Designing a minibinder against a Bacteroidota HicA toxin

The target was a type II toxin-antitoxin system HicA family toxin from Bacteroidota.

Target sequence: MVRHISNIPLTTFRKFLESKGLKIIRTRGGHEIWSRKDLHRPVVMQSHISPVPEFIVNQILKTIGSNREELGRFMNS

Starting binder sequence: SSYDDDDDDEWTDEDEEEWQQDQAEYFRKLVPNYLRYLRRNGMSGGFSGSEDEENALQAAQMLEYFKDKNPKLFRILMAALAEAEEEED

Folding the sequences together gives this model.
Amino acid sequence: MVRHISNIPLTTFRKFLESKGLKIIRTRGGHEIWSRKDLHRPVVMQSHISPVPEFIVNQILKTIGSNREELGRFMNS
Amino acid sequence: SSYDDDDDDEWTDEDEEEWQQDQAEYFRKLVPNYLRYLRRNGMSGGFSGSEDEENALQAAQMLEYFKDKNPKLFRILMAALAEAEEEED
Repeated sequence: MVRHISNIPLTTFRKFLESKGLKIIRTRGGHEIWSRKDLHRPVVMQSHISPVPEFIVNQILKTIGSNREELGRFMNS
Repeated sequence: SSYDDDDDDEWTDEDEEEWQQDQAEYFRKLVPNYLRYLRRNGMSGGFSGSEDEENALQAAQMLEYFKDKNPKLFRILMAALAEAEEEED
């Protein structure tokens, strides 16, 4: 069950990141810096952009080792 | 303090440059799919609708988004695309 990931609300995507074990470690001028101990580099999101652009969602999924199927299941739960 | 609800530091030029380079690095991984898509423009939709088509779409989305939102980054992405075209031709 693969989901198209366009139009994901920022609040929903934040909750997804939390469900995958990420935490905000700082904010910088309209940017949120999220991390998890195993990540090579932090994830950066803009604090006020909703819905989250699809390419940004895809980038972040790859960075955290997740995929569209996991995100789709989260959004339907 | 003015930062009661968050730990809000300034987004510096160095932060912006690092982030732009990360975007360019990601974009370069999408470029081969994007170039193949463009060359097949007008062919049937024989693509599987798989990661290759999605990667090409993401590259197009990045260009469209940053053209307006971050013109400096847009120019970096266009240069990367032009370099890749030279290498493939």

Every structure and binding outcome described here came from prediction, and none was measured.

The first mutant, Y26D, was predicted to bind better than the starting design. In the binder's first helix, Y26 had rested against target Q59, whereas the aspartate formed a salt bridge with target R41. Binder Q58 also traded its packing on target N58 for a hydrogen bond to the backbone of target F55. The gain probably came from placing a negative charge within reach of the arginine. This mutant became the running best.

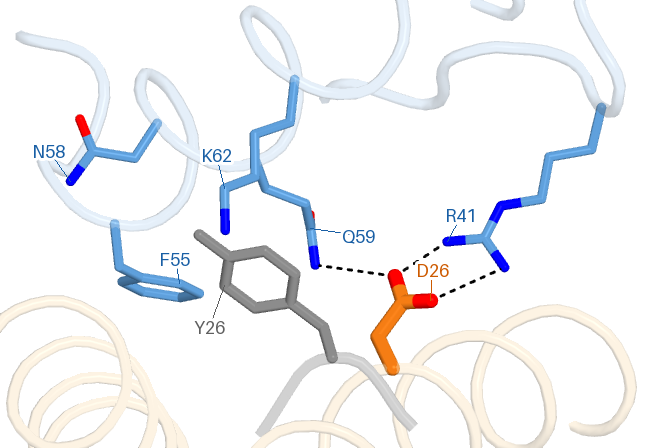
Y26D near target R41, F55, N58 and Q59, with the old side chain in gray, the new one in orange and target residues in blue. These views use one predicted model apiece and draw its polar contacts as dashes; the text goes by what most predictions agree on, which may be fewer bonds.

E10K+W11M+D22S+M62F was predicted to bind far worse. In the binder's N-terminal loop, E10 had grazed target R28 and G29, and W11 had lain against target R28 and H31. In the helices, D22 had packed on target R41 and M62 on target F55. The mutant could not be placed reliably on the target, so its contacts were unknown. Losing a large aromatic ring and two acids near arginines may have hurt, but no single swap could be blamed.

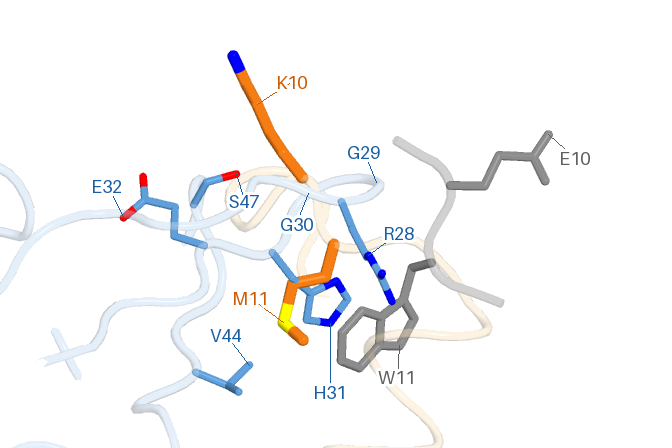
W11M and E10K, laid onto the earlier design's pose, near target R28, G29 and H31.

With E17A+E54F+L57R+Q58N, predicted binding improved. Binder position 17, in the first helix, made no lasting contact as either residue. In the second helix, positions 54 and 57 had also been idle, but F54 now packed against target V2, E54, N58 and R68, and R57 formed a salt bridge with target E54. Binder N58 kept the glutamine's packing on target F55 and its hydrogen bond to target N58, adding packing on the latter but losing the bond to the F55 backbone.

Nearby, binder E51 gained a salt bridge with target R68, and binder Q61 gained hydrogen bonds to target E54 and the backbone of target F55. Added nonpolar surface and complementary charges plausibly helped, though the credit belonged to the swaps as a set. All four were carried into the running best.

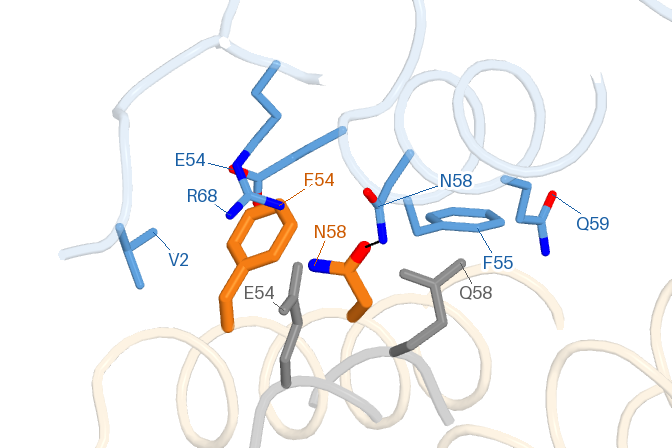
Q58N and E54F among target V2, E54, F55, N58 and R68.

D89Q was also predicted to bind better. Neither residue at the binder's C-terminus held a steady contact with the target, and the only change at the interface was that binder Q61 lost its hydrogen bond to the backbone of target F55. The contacts did not explain the improvement. The swap was kept in the running best.

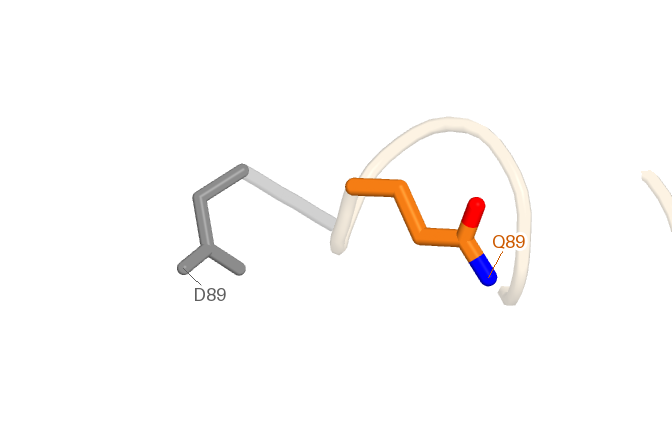
D89Q, with the old binder laid onto the new pose and no target residue close enough to draw.

Q23H was predicted to bind worse and was dropped. Both the glutamine and the histidine, in the binder's first helix, hydrogen-bonded to target Q59, so no lost contact accounted for the result. A flexible amide may simply have suited the site better than a rigid ring.

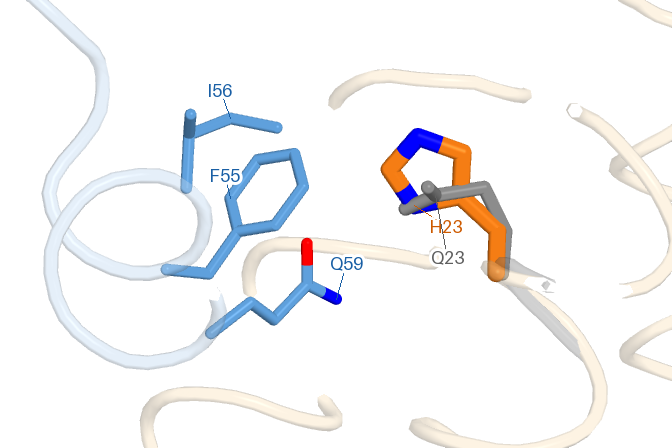
Q23H beside target F55, I56 and Q59.

D26Y, which restored the starting residue, weakened predicted binding. Binder D26 had been pairing with target R41 and packing on target Q59. The tyrosine kept the packing and added a hydrogen bond to target N58, but gave up the salt bridge. Aspartate had now beaten tyrosine in two backgrounds, suggesting that the charge pair was worth more than the ring's contacts. D26 stayed.

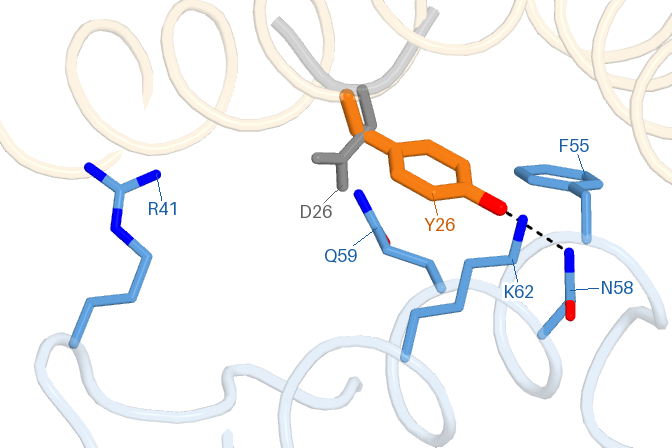
D26Y near target R41, N58 and Q59.

S1G was predicted to bind about as well as the running best. The binder's first residue had no stable contact with the target as serine or glycine, so the swap had little to act on. It was not kept.

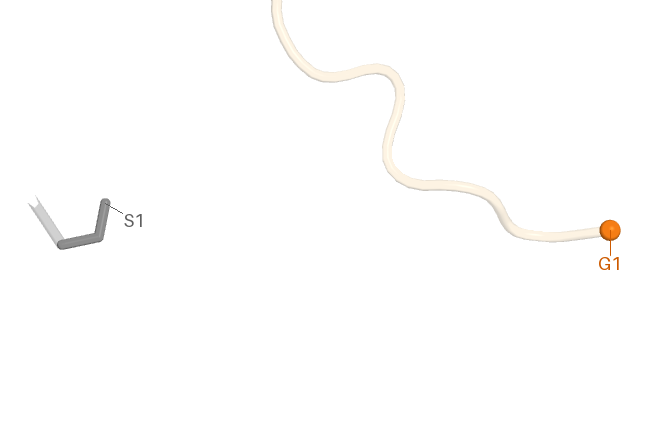
S1G, with the old binder laid onto the new pose and no target residue near enough to show.

K67R likewise left predicted binding about the same. This swap in the binder's second helix preserved the positive charge, and neither side chain engaged the target. The running best retained its lysine.

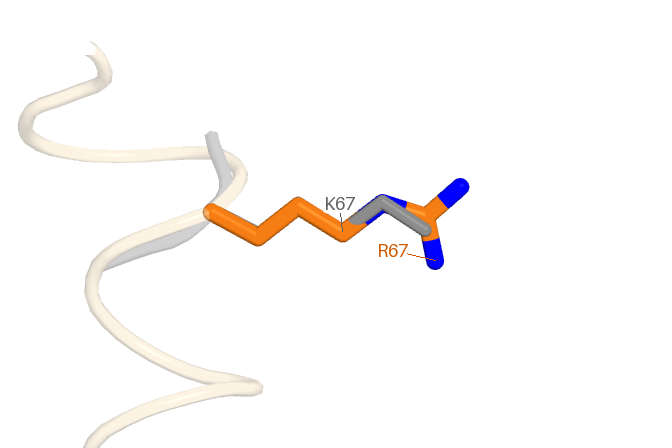
K67R, with no target residue within drawing range.

For D15E+N55L+R57K+F66M, the prediction was far worse binding. In the binder's first helix, E15 kept the aspartate's packing and salt bridge with target R28. In the second, M66 still packed on target F55 as the phenylalanine had, while L55 lost the asparagine's faint contact with target K62. Binder R57 had packed on and hydrogen-bonded to target H4 and paired with target E54, and the lysine did none of this despite having the same charge.

The binder also shifted on the target. Its E51 lost the salt bridge with target R68, and its F54 came away from target E54 and R68. New packing between binder N58 and target N58, and a hydrogen bond from binder Y65 to target Q46, evidently did not compensate. Arginine's broad, flat guanidinium group may have mattered at position 57, but that swap was not tested alone. The mutant was discarded.

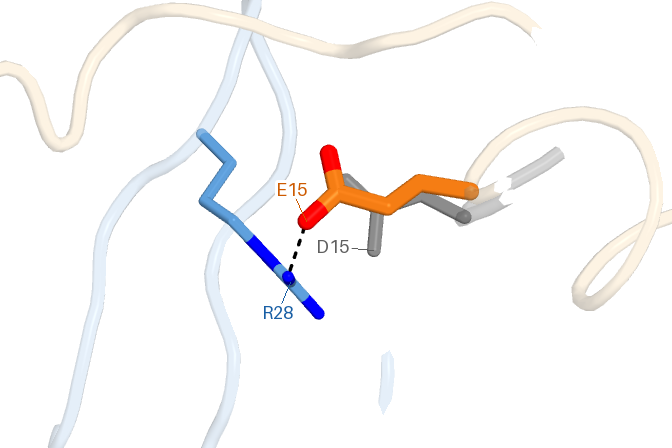
D15E next to target R28.

L30I made no real difference to predicted binding. Leucine and isoleucine, in the binder's first helix, each only brushed target K62, and so marginal a contact was probably indifferent to where the side chain branched. L30 remained.

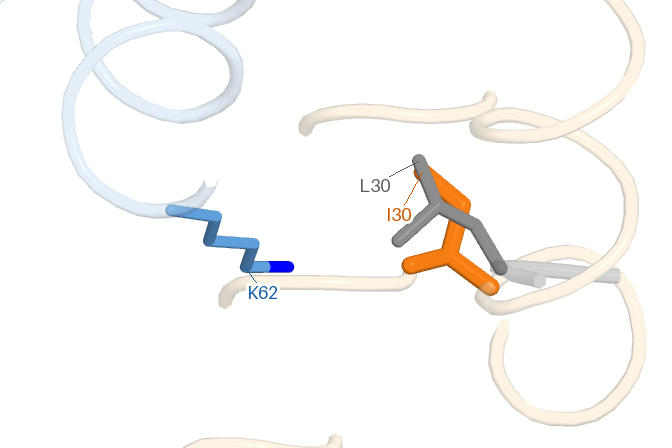
L30I next to target K62.

E51F was predicted to bind worse. The glutamate, in the binder's second helix, had formed a salt bridge with target R68, and the phenylalanine found no steady partner. Binder F54 also lost its packing on target E54 and R68, and binder R57 its salt bridge with target E54, although binder N58 gained packing on target N58. The acid may have helped hold this stretch of helix in place, and it was retained.

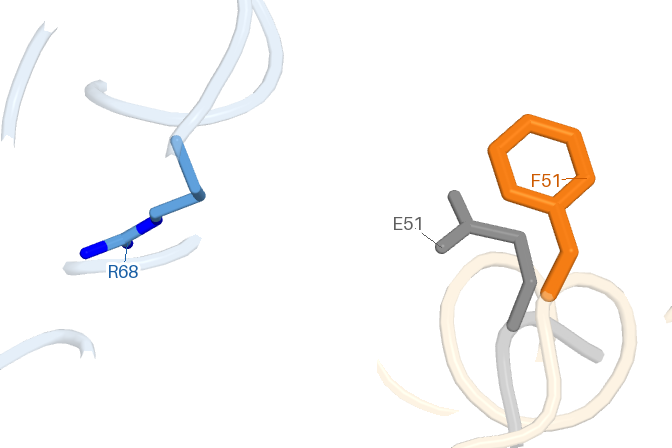
E51F next to target R68.

Predicted binding was about unchanged by N58M. Binder N58 had packed on target F55 and hydrogen-bonded to target N58. Methionine could not make that bond, but packed against target E54, F55 and N58. Binder Q61 regained its hydrogen bond to the backbone of target F55, while binder F54 lost contact with target E54. The gains and losses seemed to cancel, and the running best kept the asparagine.

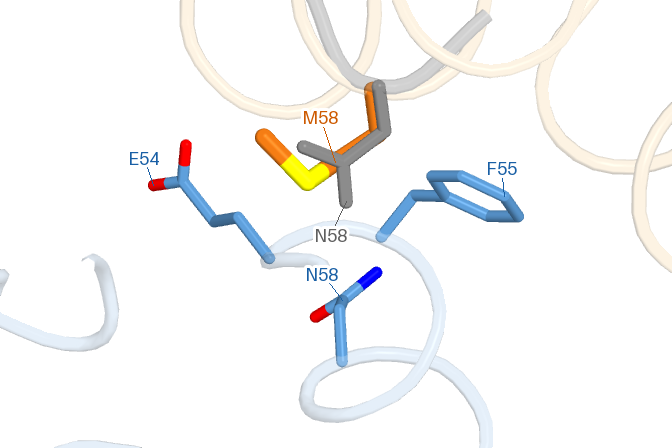
Binder swap N58M against target E54, F55 and N58.

D7L+D9T+D15G+R57A was predicted to bind far worse, and no trustworthy pose emerged for it. In the binder's N-terminal loop, D7 had lightly touched target T27 and R28, while D9 had packed on R28 and made a backbone-to-backbone hydrogen bond with target G29. Binder D15 had formed a salt bridge with target R28, and binder R57 had engaged target H4 and E54. The mutant stripped acids from around R28, put a helix-weakening glycine in the first helix and cut back the arginine in the second. Any of these could have contributed, and none was carried forward.

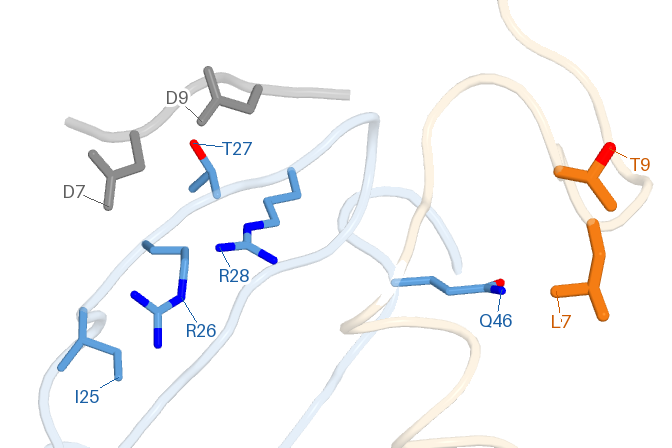
D7L and D9T, laid onto the earlier design's pose, near target T27 and R28.

Q61M lowered predicted binding. In the binder's second helix, Q61 had packed on target E54 and F55 and hydrogen-bonded to E54. Methionine, similar in length, kept the packing but had no amide to donate the bond. This pointed to the hydrogen bond as the useful feature, and Q61 stayed.

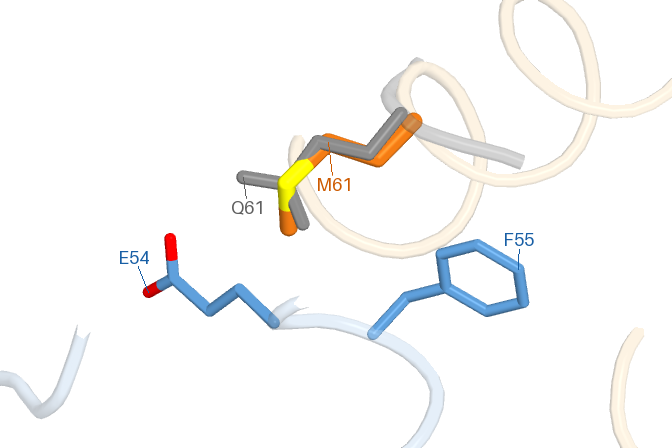
Q61M against target E54 and F55.

F54M was predicted to bind about the same. In the running best, binder F54 lay against target H4, E54, N58 and R68, of which the methionine reached only N58 and R68. Binder E51 lost its salt bridge with target R68, and binder N58 gained packing on target N58. A large nonpolar side chain seemed sufficient here even without a ring, though the swap was not adopted. The result also showed that losing the E51 salt bridge did not always carry a predicted cost.

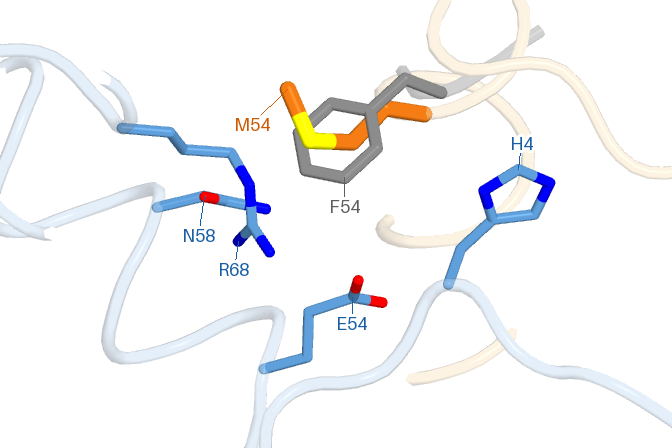
Binder swap F54M among target H4, E54, N58 and R68.

Y65A was predicted to bind far worse. The tyrosine, in the binder's second helix, had covered target P53 and F55, and alanine touched only F55. Further along the helix, binder E51 lost its salt bridge with target R68 and binder F54 its packing on target E54 and R68. Such a large drop from one swap suggested that the ring both buried a hydrophobic patch and steadied the helix on the target. Y65 was kept.

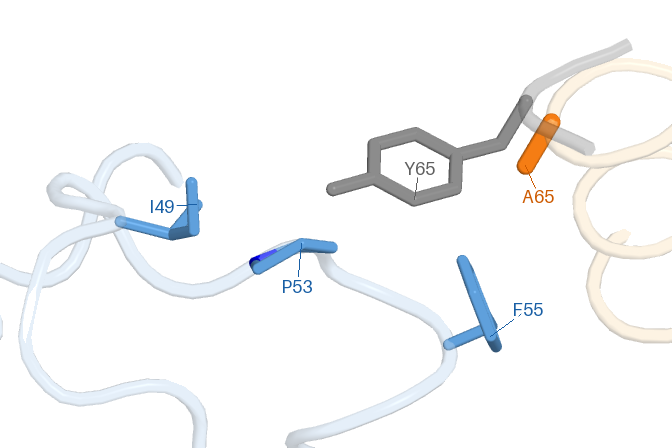
Y65A near target I49, P53 and F55.

D8E+Q23N+D26F+K67R was predicted to bind worse. In the binder's N-terminal loop, D8 had made no steady contact, whereas E8 gained a salt bridge and a backbone hydrogen bond with target R26. The shorter N23 lost the glutamine's hydrogen bond to target Q59 and only skimmed target F55 and Q59. F26 packed on target N58, Q59 and K62 but gave up the salt bridge with target R41, and position 67 again stayed off the target. Elsewhere, binder F54 picked up target I5 and binder Y65 lost target P53. The decline agreed with the earlier single swaps at 23 and 26, but the effects could not be separated, and the running best stood.

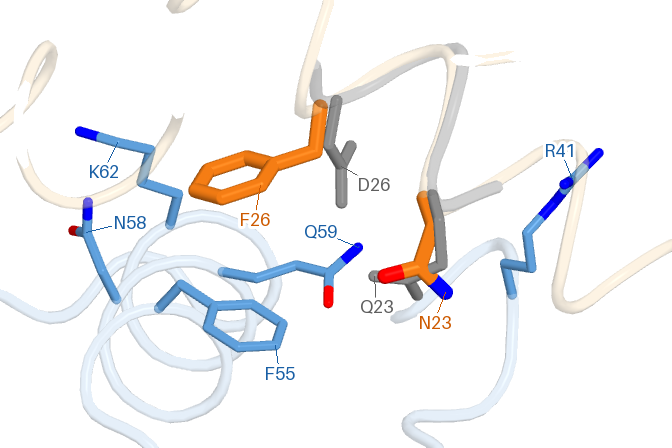
D26F and Q23N near target R41, F55, N58, Q59 and K62.

The best design overall was the one reached with D89Q, which carried E17A+Y26D+E54F+L57R+Q58N+D89Q relative to the start. It was predicted to bind far better than the starting design, with a confidently modelled interface.

Final binder sequence: SSYDDDDDDEWTDEDEAEWQQDQAEDFRKLVPNYLRYLRRNGMSGGFSGSEDEFNARNAAQMLEYFKDKNPKLFRILMAALAEAEEEEQ

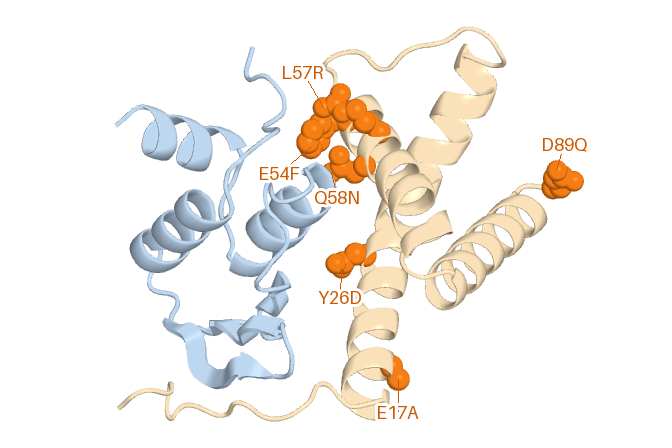
The final complex, with the target in pale blue, the binder in pale orange and the side chains that differ from the start as orange spheres.

The predictions favored a binder that covered the target's hydrophobic patch at P53 and F55 and met the surrounding polar residues with matching partners. Single swaps gave the clearest support to a large side chain such as tyrosine at binder position 65, aspartate at 26 facing target R41, glutamate at 51 near target R68, and glutamines at 23 and 61 bonding to target Q59 and E54. Binder position 54 accepted phenylalanine or methionine, and 58 asparagine or methionine. Glutamine was preferred to aspartate at 89, for no visible reason.

Other preferences rested only on modelled contacts and combined swaps. These were arginine at binder position 57 for target H4 and E54, acids at 9 and 15 by target R28 and at 22 and 25 by target R41, and nonpolar packing from binder W11 and W19 on target V44 and from binder M62 and F66 on target F55. The predictions argued against trimming binder Y65 to alanine, replacing the acids at 26 or 51 with aromatic rings, or giving up the glutamines at 23 and 61, while conservative swaps at 1, 30 and 67 offered nothing.